The target is dihydrofolate reductase: MTRIGLVWAEAHGGVIGAGGTMPWHVPEDLAHFKEVTLGAPVLMGRRTWESLPERFRPLPGRDNIVITRQPGWSAEGTRTAGSITDALEGLDEAWVIGGGEIFREVIGDAERLEVTELDLDVPGDAFAPSREGFRLVSQGEWQTSRTGIRFRFLGYQR

The starting binder is: MSVLEEMKEFLRENPDAASALLIEAATEYLRRRRAAEDADDDDDDDAHRRYREARSLYRDAQAAVVEVSIEETGDPDAAWRGAYN

Predicted complex (target, then binder):
């Protein structure tokens, strides 16, 4: 049975992205993302994979698994899976890193959420899933990023 | 000097401006994308051109923030993580 976690950062209204990227820069969150995921498999949708800057694909120190139903799709440095079930086969743990559709599809089977809340109003076209059914088990203090944005780390379990 | 290089120099001198730059560029990108979608036809070249210009600037802002962040930290994970729906 795979231990599944989801990790994301969100602005007000559940915004996680605009045009394939995060419309903010919070270095402390990027460091947190690395700390959470390093050494574990990371699962992502094809569009999320394609939005990583080319020279940083695959994400280092992690097995990169791309979930897509597109026949014949593959990418160097990844394992391709046709479904979430296939992606999880043989894994003891996995972190799902996006996009929003993959989050919504997998969250019913997840046991952990690592959510960074940003005190920020920004427009977007990608949105976080509902956290309904999870218990907040860790709440970091509000911090101010060196880039001026206030943020905090939240941990959820079920 | 390219727009990308100008943005990078600006961010090196103003590191706390990265989010404001991205927010402004993203706002304009989404606005122009909506306008181009509403124009949905070749006889409104201005809407499509403005969309492409806004998209290019947003991409430059993203690249500038990423590249300066990597310069400052030496860490490729400071670069980015995906944000599609």

All structures here are computed, and every change in binding is a model's prediction about the interface rather than a measurement.

## Round 1

What does Ser69Thr do to the starting binder?

Predicted binding is essentially unchanged, so the mutation is dropped. Ser69, in the binder's third helix, only grazes the target's His25. Threonine forms a hydrogen bond with it, but the binder's terminal loop loses some packing, which may cancel any benefit.

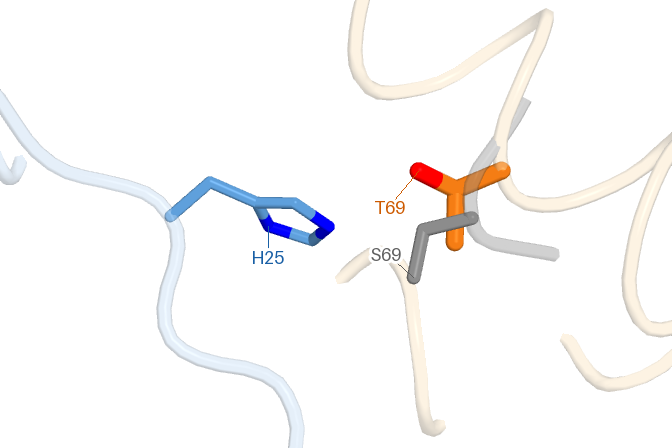
Ser69Thr beside the target's His25, with the old side chain gray, the new one orange and target residues blue. Dashes in these pictures mark polar contacts in a single prediction; the text goes by what most predictions agree on, which may be fewer bonds.

## Round 2

How does Asp16Glu/Ala26Leu/Val65Leu/Arg81Met compare with the starting binder?

It underperforms in silico and is set aside. The binder's Arg81 had a salt bridge to the target's Asp29, which uncharged methionine gives up, settling against the target's His25 and Leu30. The binder's Leu26 adds packing, Leu65 keeps the His25 contact, and Glu16 finds no lasting partner. The lost bridge may matter, but four simultaneous mutations obscure the cause.

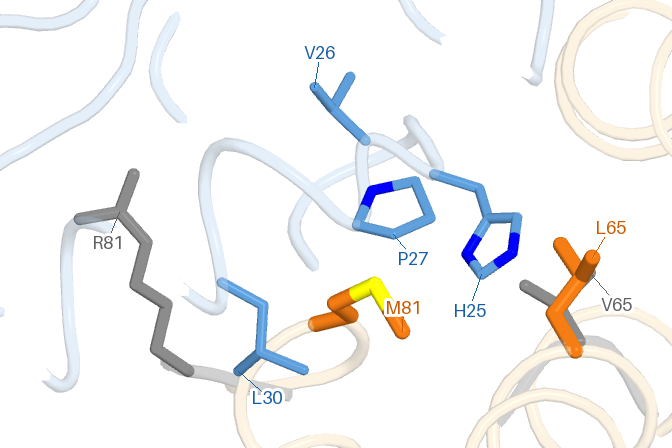
Arg81Met and Val65Leu near the target's His25 and Leu30, with the old binder laid onto the new pose.

## Round 3

What happens with Arg33Glu/Tyr84Phe?

The modelled interaction gets weaker, and the starting binder stays. Arg33, in the binder's second helix, paired with the target's Asp125, so glutamate puts two negative charges together. In the terminal loop, Phe84 touches the target's Met22 but loses tyrosine's contacts with Gly19, Gly20, Arg47 and Ser51 and its backbone bond to Gly100. Either mutation could be responsible.

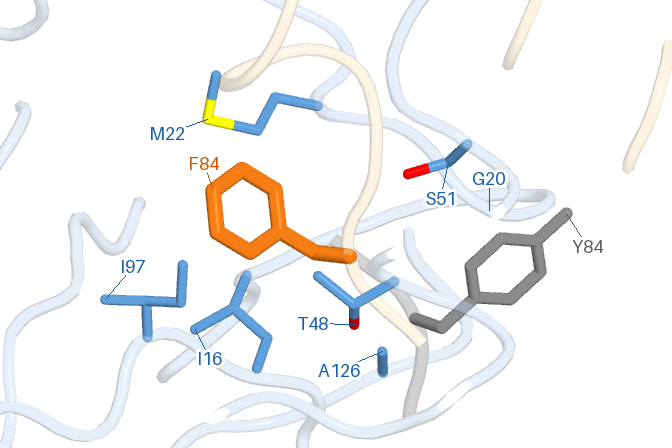
Tyr84Phe among target residues including Gly20, Met22 and Ser51.

## Round 4

How does Ile23Met fare?

It is predicted to boost binding and becomes the best design so far. Both side chains rest against the target's Leu120 and Val122, a hydrophobic patch facing the second helix. Farther away, the binder's Trp80 shifts toward the target's Leu30 and Phe33. With the local partners unchanged, the contacts offer no clear explanation.

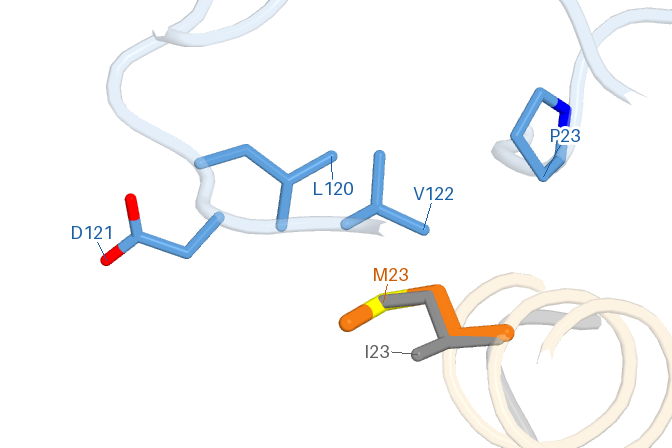
Ile23Met beside the target's Leu120 and Val122.

## Round 5

What follows when Asp16Thr/Ala18Asn/Asp75Gly/Arg81Gln is added to the Met23 design?

The variant is predicted to bind much more weakly and is discarded. Glycine removes the salt bridge between the binder's Asp75 and the target's Lys34, and may loosen the loop. Gln81 preserves the hydrogen bonds that arginine now makes to the target's Thr21, Met22, Trp24 and His25. The binder's Thr16 remains peripheral, while Asn18 additionally reaches the target's Thr147. The lost bridge is a plausible but untested cause.

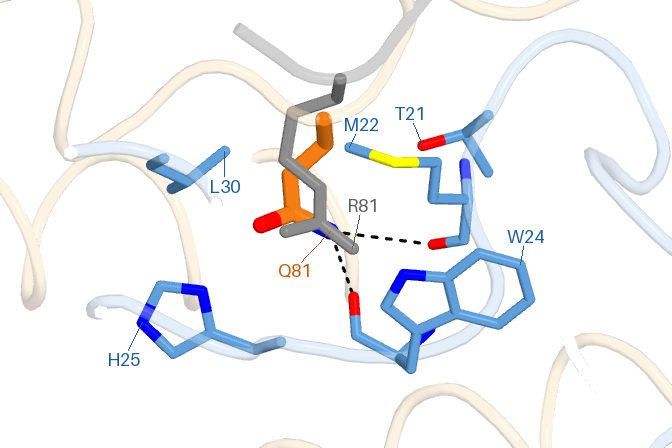
Arg81Gln near the target's Thr21, Met22, Trp24 and His25.

## Round 6

How does the binder respond to Ile70Phe/Ala79Met/Trp80Ser/Arg81Leu?

Modelled binding holds about steady, so none of these is kept. The binder's Trp80 filled a hydrophobic pocket that includes the target's Met22, Leu30, Phe33, Leu52, Leu59 and Ile97. Serine instead hydrogen-bonds to Thr21 and the Met22 backbone. Meanwhile, the binder's Leu81 trades hydrogen bonds for contact with Phe33 and Leu52, Met79 reaches Leu52 and Leu59, and Phe70 adds the target's Arg55. The neighbors seem to take over tryptophan's job.

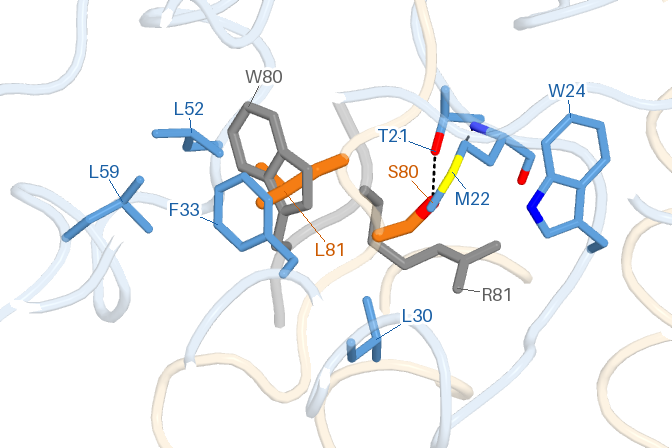
Trp80Ser and Arg81Leu among target residues including Met22, Phe33 and Leu52.

## Round 7

What is the effect of Trp80Tyr/Asn85Gln?

This pair outperforms the Met23 design in silico and is carried forward. Tyrosine touches fewer pocket residues than tryptophan, but retains the target's Met22, Phe33, Leu52 and Ile97 and hydrogen-bonds to the Ile97 backbone. A ring with a polar tip plausibly suits an oily pocket with a backbone group available. At the binder's end, Gln85 exchanges bonds to the target's Arg104 and Phe127 for backbone bonds to Gly100 and Glu101. The credit cannot be divided.

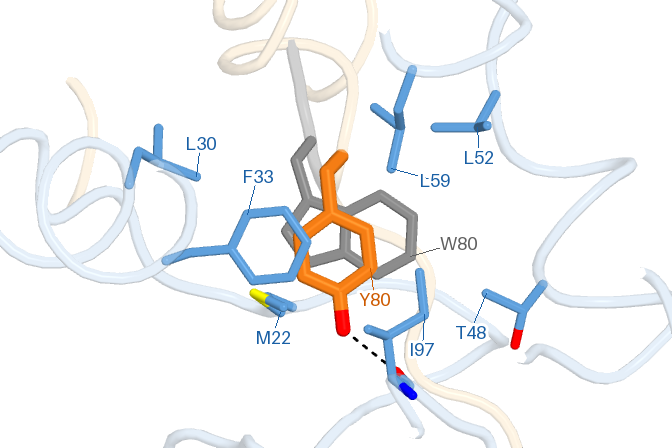
Trp80Tyr among target residues including Phe33, Leu52 and Ile97.

## Round 8

Where does Asp77Asn/Ala79Leu take the best design so far?

It is predicted to diminish binding sharply, and is dropped. The binder's Asp77 formed a salt bridge with the target's Arg62, which neutral asparagine cannot replace, though it stays near Lys34. Leu79 contacts the target's Leu30, whereas alanine lay against Phe56. Both the missing charge and a repositioned loop could contribute.

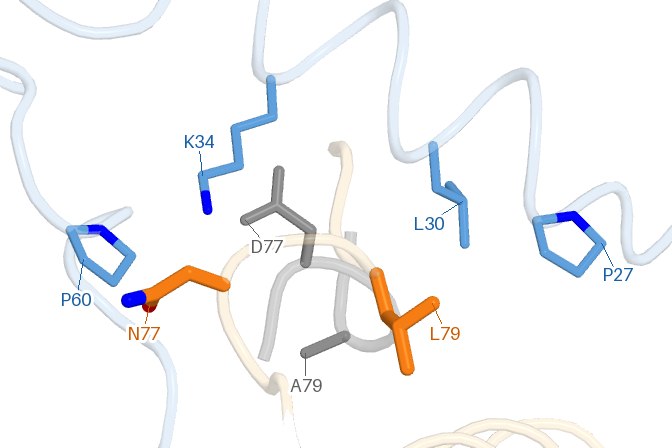
Asp77Asn and Ala79Leu near the target's Leu30, Lys34 and Pro60, with the old binder laid onto the new pose.

## Round 9

What comes of Leu22Asp/Leu30Arg in the binder's second helix?

The modelled interaction gets far weaker, and the pair is rejected. The binder's Leu22 lay against the target's Pro23, Trp24 and His25, and its Leu30 against Pro123 and Gly124. Charged groups are probably costly to bury on these surfaces. The variant cannot be placed reliably on the target, so its new contacts are unknown.

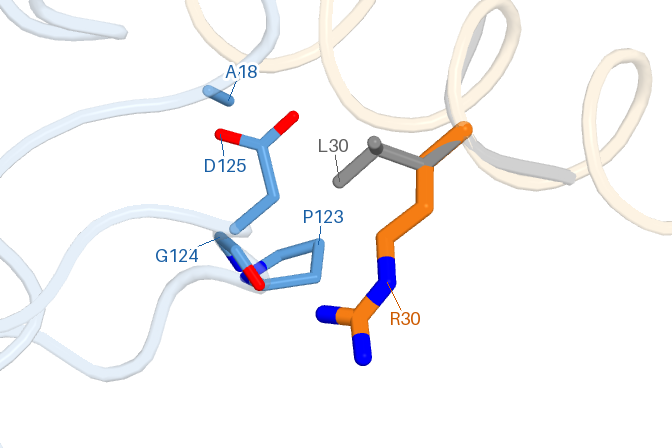
Leu30Arg near the target's Pro123, Gly124 and Asp125, with the variant laid onto the earlier design's pose.

## Round 10

How does Met23Ile/Ala26Ser/Ser69Ala/Ala78Tyr perform?

It is predicted to bind more tightly, and all four mutations are carried forward. In the loop, Ala78 scarcely reached the target's Leu30, whereas tyrosine covers both Pro27 and Leu30. The binder's Ile23 regains the target's Val122, while Ser26 and Ala69 make only glancing contact. The new aromatic packing is an appealing explanation, but is not isolated. Because this set reverses round 4, methionine appears dispensable at position 23.

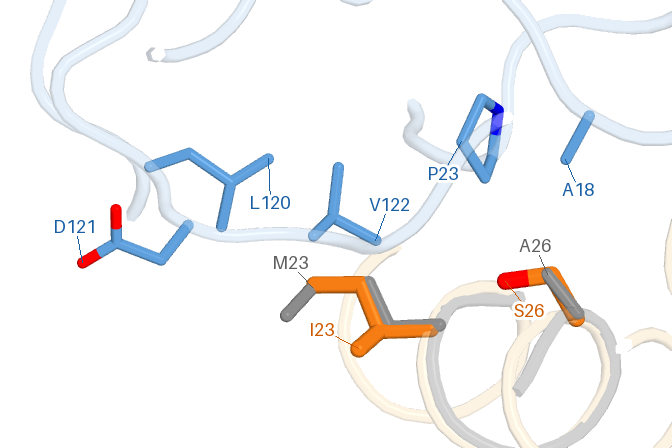
Met23Ile and Ala26Ser near the target's Ala18, Pro23, Leu120 and Val122.

## Round 11

What does Tyr78Glu/Ala79Gly/Tyr80Asp/Tyr84Gln do to the binder's loop?

Predicted binding falls steeply, so the round 10 design stays. Glu78 loses the packing against the target's Pro27 and Leu30, and Gly79 loses Pro53. Asp80 leaves the pocket and its Ile97 hydrogen bond, touching the target's Pro53 instead. Gln84 moves from the target's Gly20 to Ile16 and Phe103. Unlike in round 6, no hydrophobic replacement is supplied, which likely leaves the pocket poorly filled.

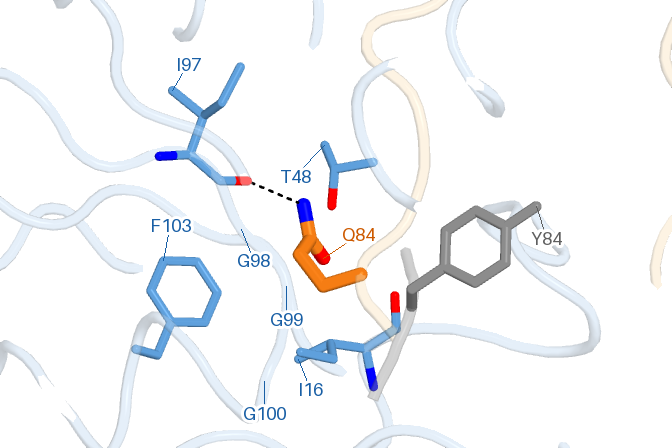
Tyr84Gln among target residues including Ile16 and Phe103.

## Round 12

How does Ala79Lys fare on its own?

It underperforms by a wide margin in silico and is not kept. Alanine nestled against the target's Pro53 and Phe56, and lysine retains only Phe56. Methionine was accommodated here alongside other mutations in round 6, so length alone seems an unlikely cause. A positive charge on this hydrophobic patch, near the target's Arg62, is more suspect.

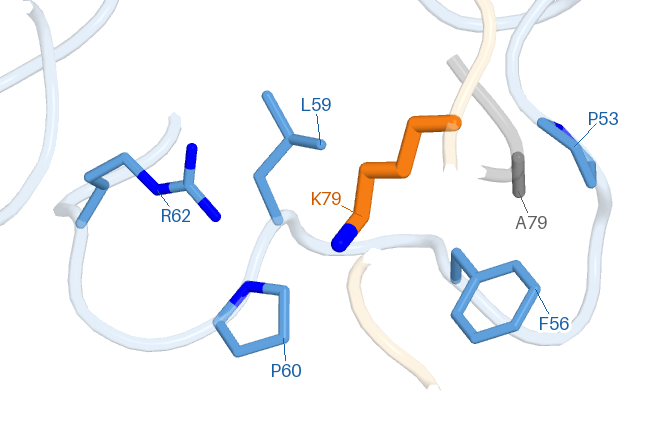
Ala79Lys near the target's Pro53, Phe56 and Arg62.

## Round 13

What does Asp16Glu do by itself?

The modelled interaction is about as strong as before, and aspartate stays. The binder's Asp16 leans on the target's Arg146, while glutamate merely brushes Arg146 and Thr147. This edge position appears to accept either acid, hinting that the loss in round 2 came from the other mutations.

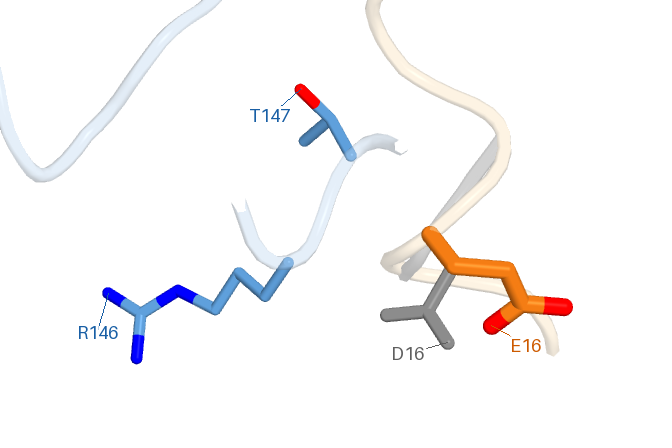
Asp16Glu beside the target's Arg146 and Thr147.

## Round 14

What is the result of Asp77Tyr?

The variant is predicted to bind more weakly and is set aside. Tyrosine touches the target's Lys34, Leu38, Pro60 and Arg62 and hydrogen-bonds to the Pro60 backbone, but forfeits the Arg62 salt bridge. The binder's Gln62 and Arg81 also lose bonds to the target's Met22 backbone. Together with round 8, this suggests that a negative charge matters more here than extra surface.

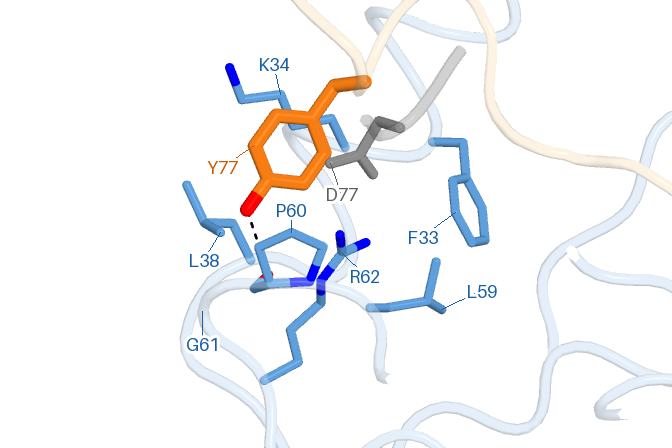
Asp77Tyr among target residues including Lys34, Leu38, Pro60 and Arg62.

## Round 15

How does Ala69Leu/Ile70Val in the third helix compare?

The pair is predicted to diminish binding, so it is dropped. Leu69 makes fuller contact with the target's His25, and the smaller Val70 still meets Phe56. Elsewhere, the binder's Tyr58 loses its hydrogen bond to the target's Thr21, and Asp75 its bridge to Lys34. The local contacts do not explain the decline, though a small shift of the helix might.

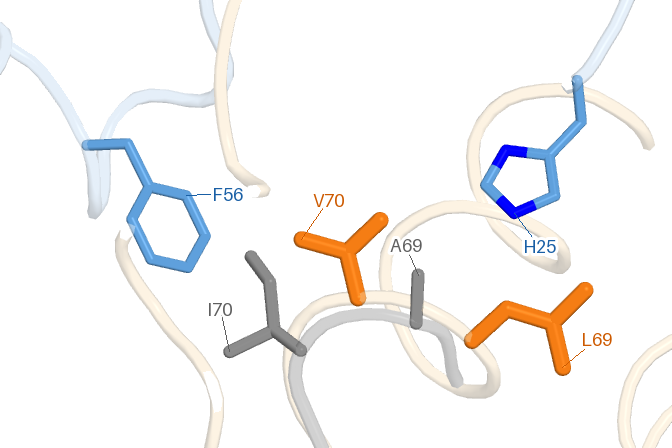
Ala69Leu and Ile70Val beside the target's His25 and Phe56.

## Round 16

What happens with Leu30Trp/Glu67Pro?

The modelled interaction becomes much weaker, and neither is retained. The binder's Trp30 keeps the target's Pro123 and Gly124 but exchanges Ala18 for Asp125. Pro67 removes a salt bridge to the target's Arg55, and proline tends to disrupt helices. Distortion of the third helix could explain why the binder's Tyr58 and Gln62 both lose hydrogen bonds to the target's Thr21, although tryptophan's bulk may contribute.

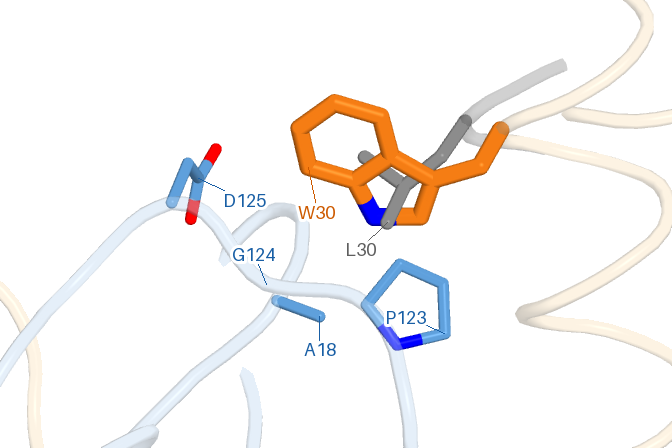
Leu30Trp near the target's Ala18, Pro123, Gly124 and Asp125.

## Round 17

How does the binder take Pro76Glu?

It is predicted to bind far more weakly, so proline stays. Pro76 sat against the target's Phe56 and Pro60, and glutamate keeps only Phe56. The binder's Tyr78 and Ala79 also lose the target's Pro27 and Pro53, respectively. Proline's rigid ring probably both supplies hydrophobic contact and shapes the loop for its neighbors.

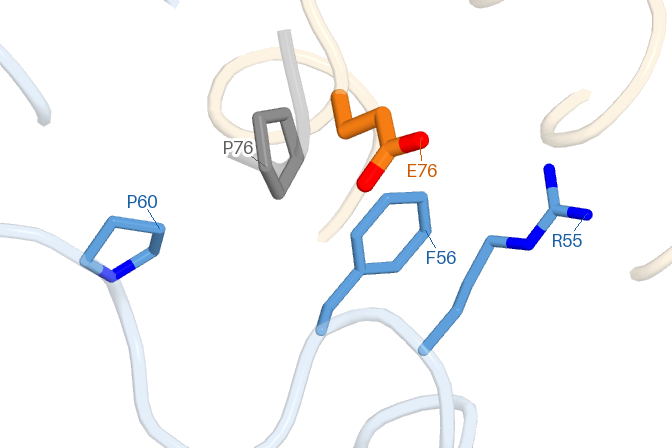
Pro76Glu near the target's Arg55, Phe56 and Pro60.

## Round 18

What is the outcome of Ser26Lys/Thr27His/Tyr58Ala/Tyr84Glu?

It greatly underperforms the best design so far in silico and is discarded. Ala58 loses tyrosine's hydrogen bonds to the target's Ala18 backbone and Thr21. The binder's Lys26 bonds to those same partners, His27 meets the target's Pro123, and Glu84 adds Arg47 to its Gly20 contact. These additions apparently fail to compensate, though no single mutation can be blamed.

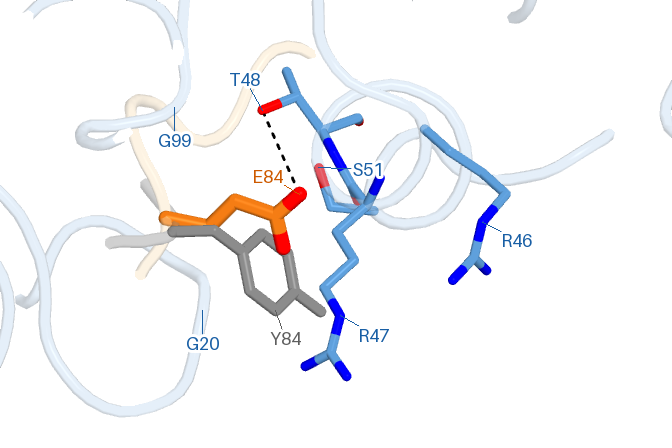
Tyr84Glu among target residues including Gly20 and Arg47.

## What the predictions favor

The overall best is the round 10 design, Ala26Ser/Ser69Ala/Ala78Tyr/Trp80Tyr/Asn85Gln relative to the start, with a confidently modelled interface and much stronger predicted binding.

Its sequence is: MSVLEEMKEFLRENPDAASALLIEASTEYLRRRRAAEDADDDDDDDAHRRYREARSLYRDAQAAVVEVAIEETGDPDYAYRGAYQ

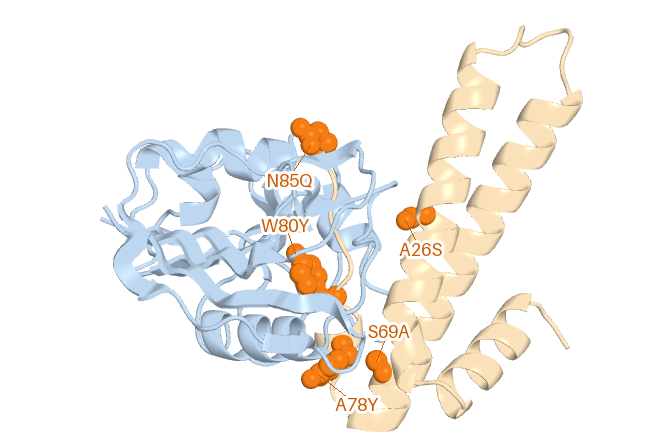
The final complex, with the target pale blue, the binder pale orange and side chains that differ from the start as orange spheres.

The predictions favor a binder loop that fills the target's hydrophobic pocket. The binder's Tyr80 meets Phe33, Leu52 and Ile97 and bonds to the Ile97 backbone, while Tyr78 covers Pro27 and Leu30, though both arrived with other mutations. Single mutations give the clearest preferences: proline at binder position 76, aspartate at 77 facing the target's Arg62, and an uncharged residue such as alanine at 79.

Along the helices, the evidence comes mostly from combined mutations. It favors hydrophobic side chains at binder positions 22, 23 and 30, and Tyr58 and Gln62 for hydrogen bonds to the target's Thr21. It also supports keeping the binder's Arg33, Glu67 and Asp75 opposite the target's Asp125, Arg55 and Lys34. Binder positions 16 and 69 tolerate conservative changes.

The predictions argue against placing charges on hydrophobic patches, emptying the pocket without a replacement, putting proline inside a helix, and trading a salt bridge for more contact area.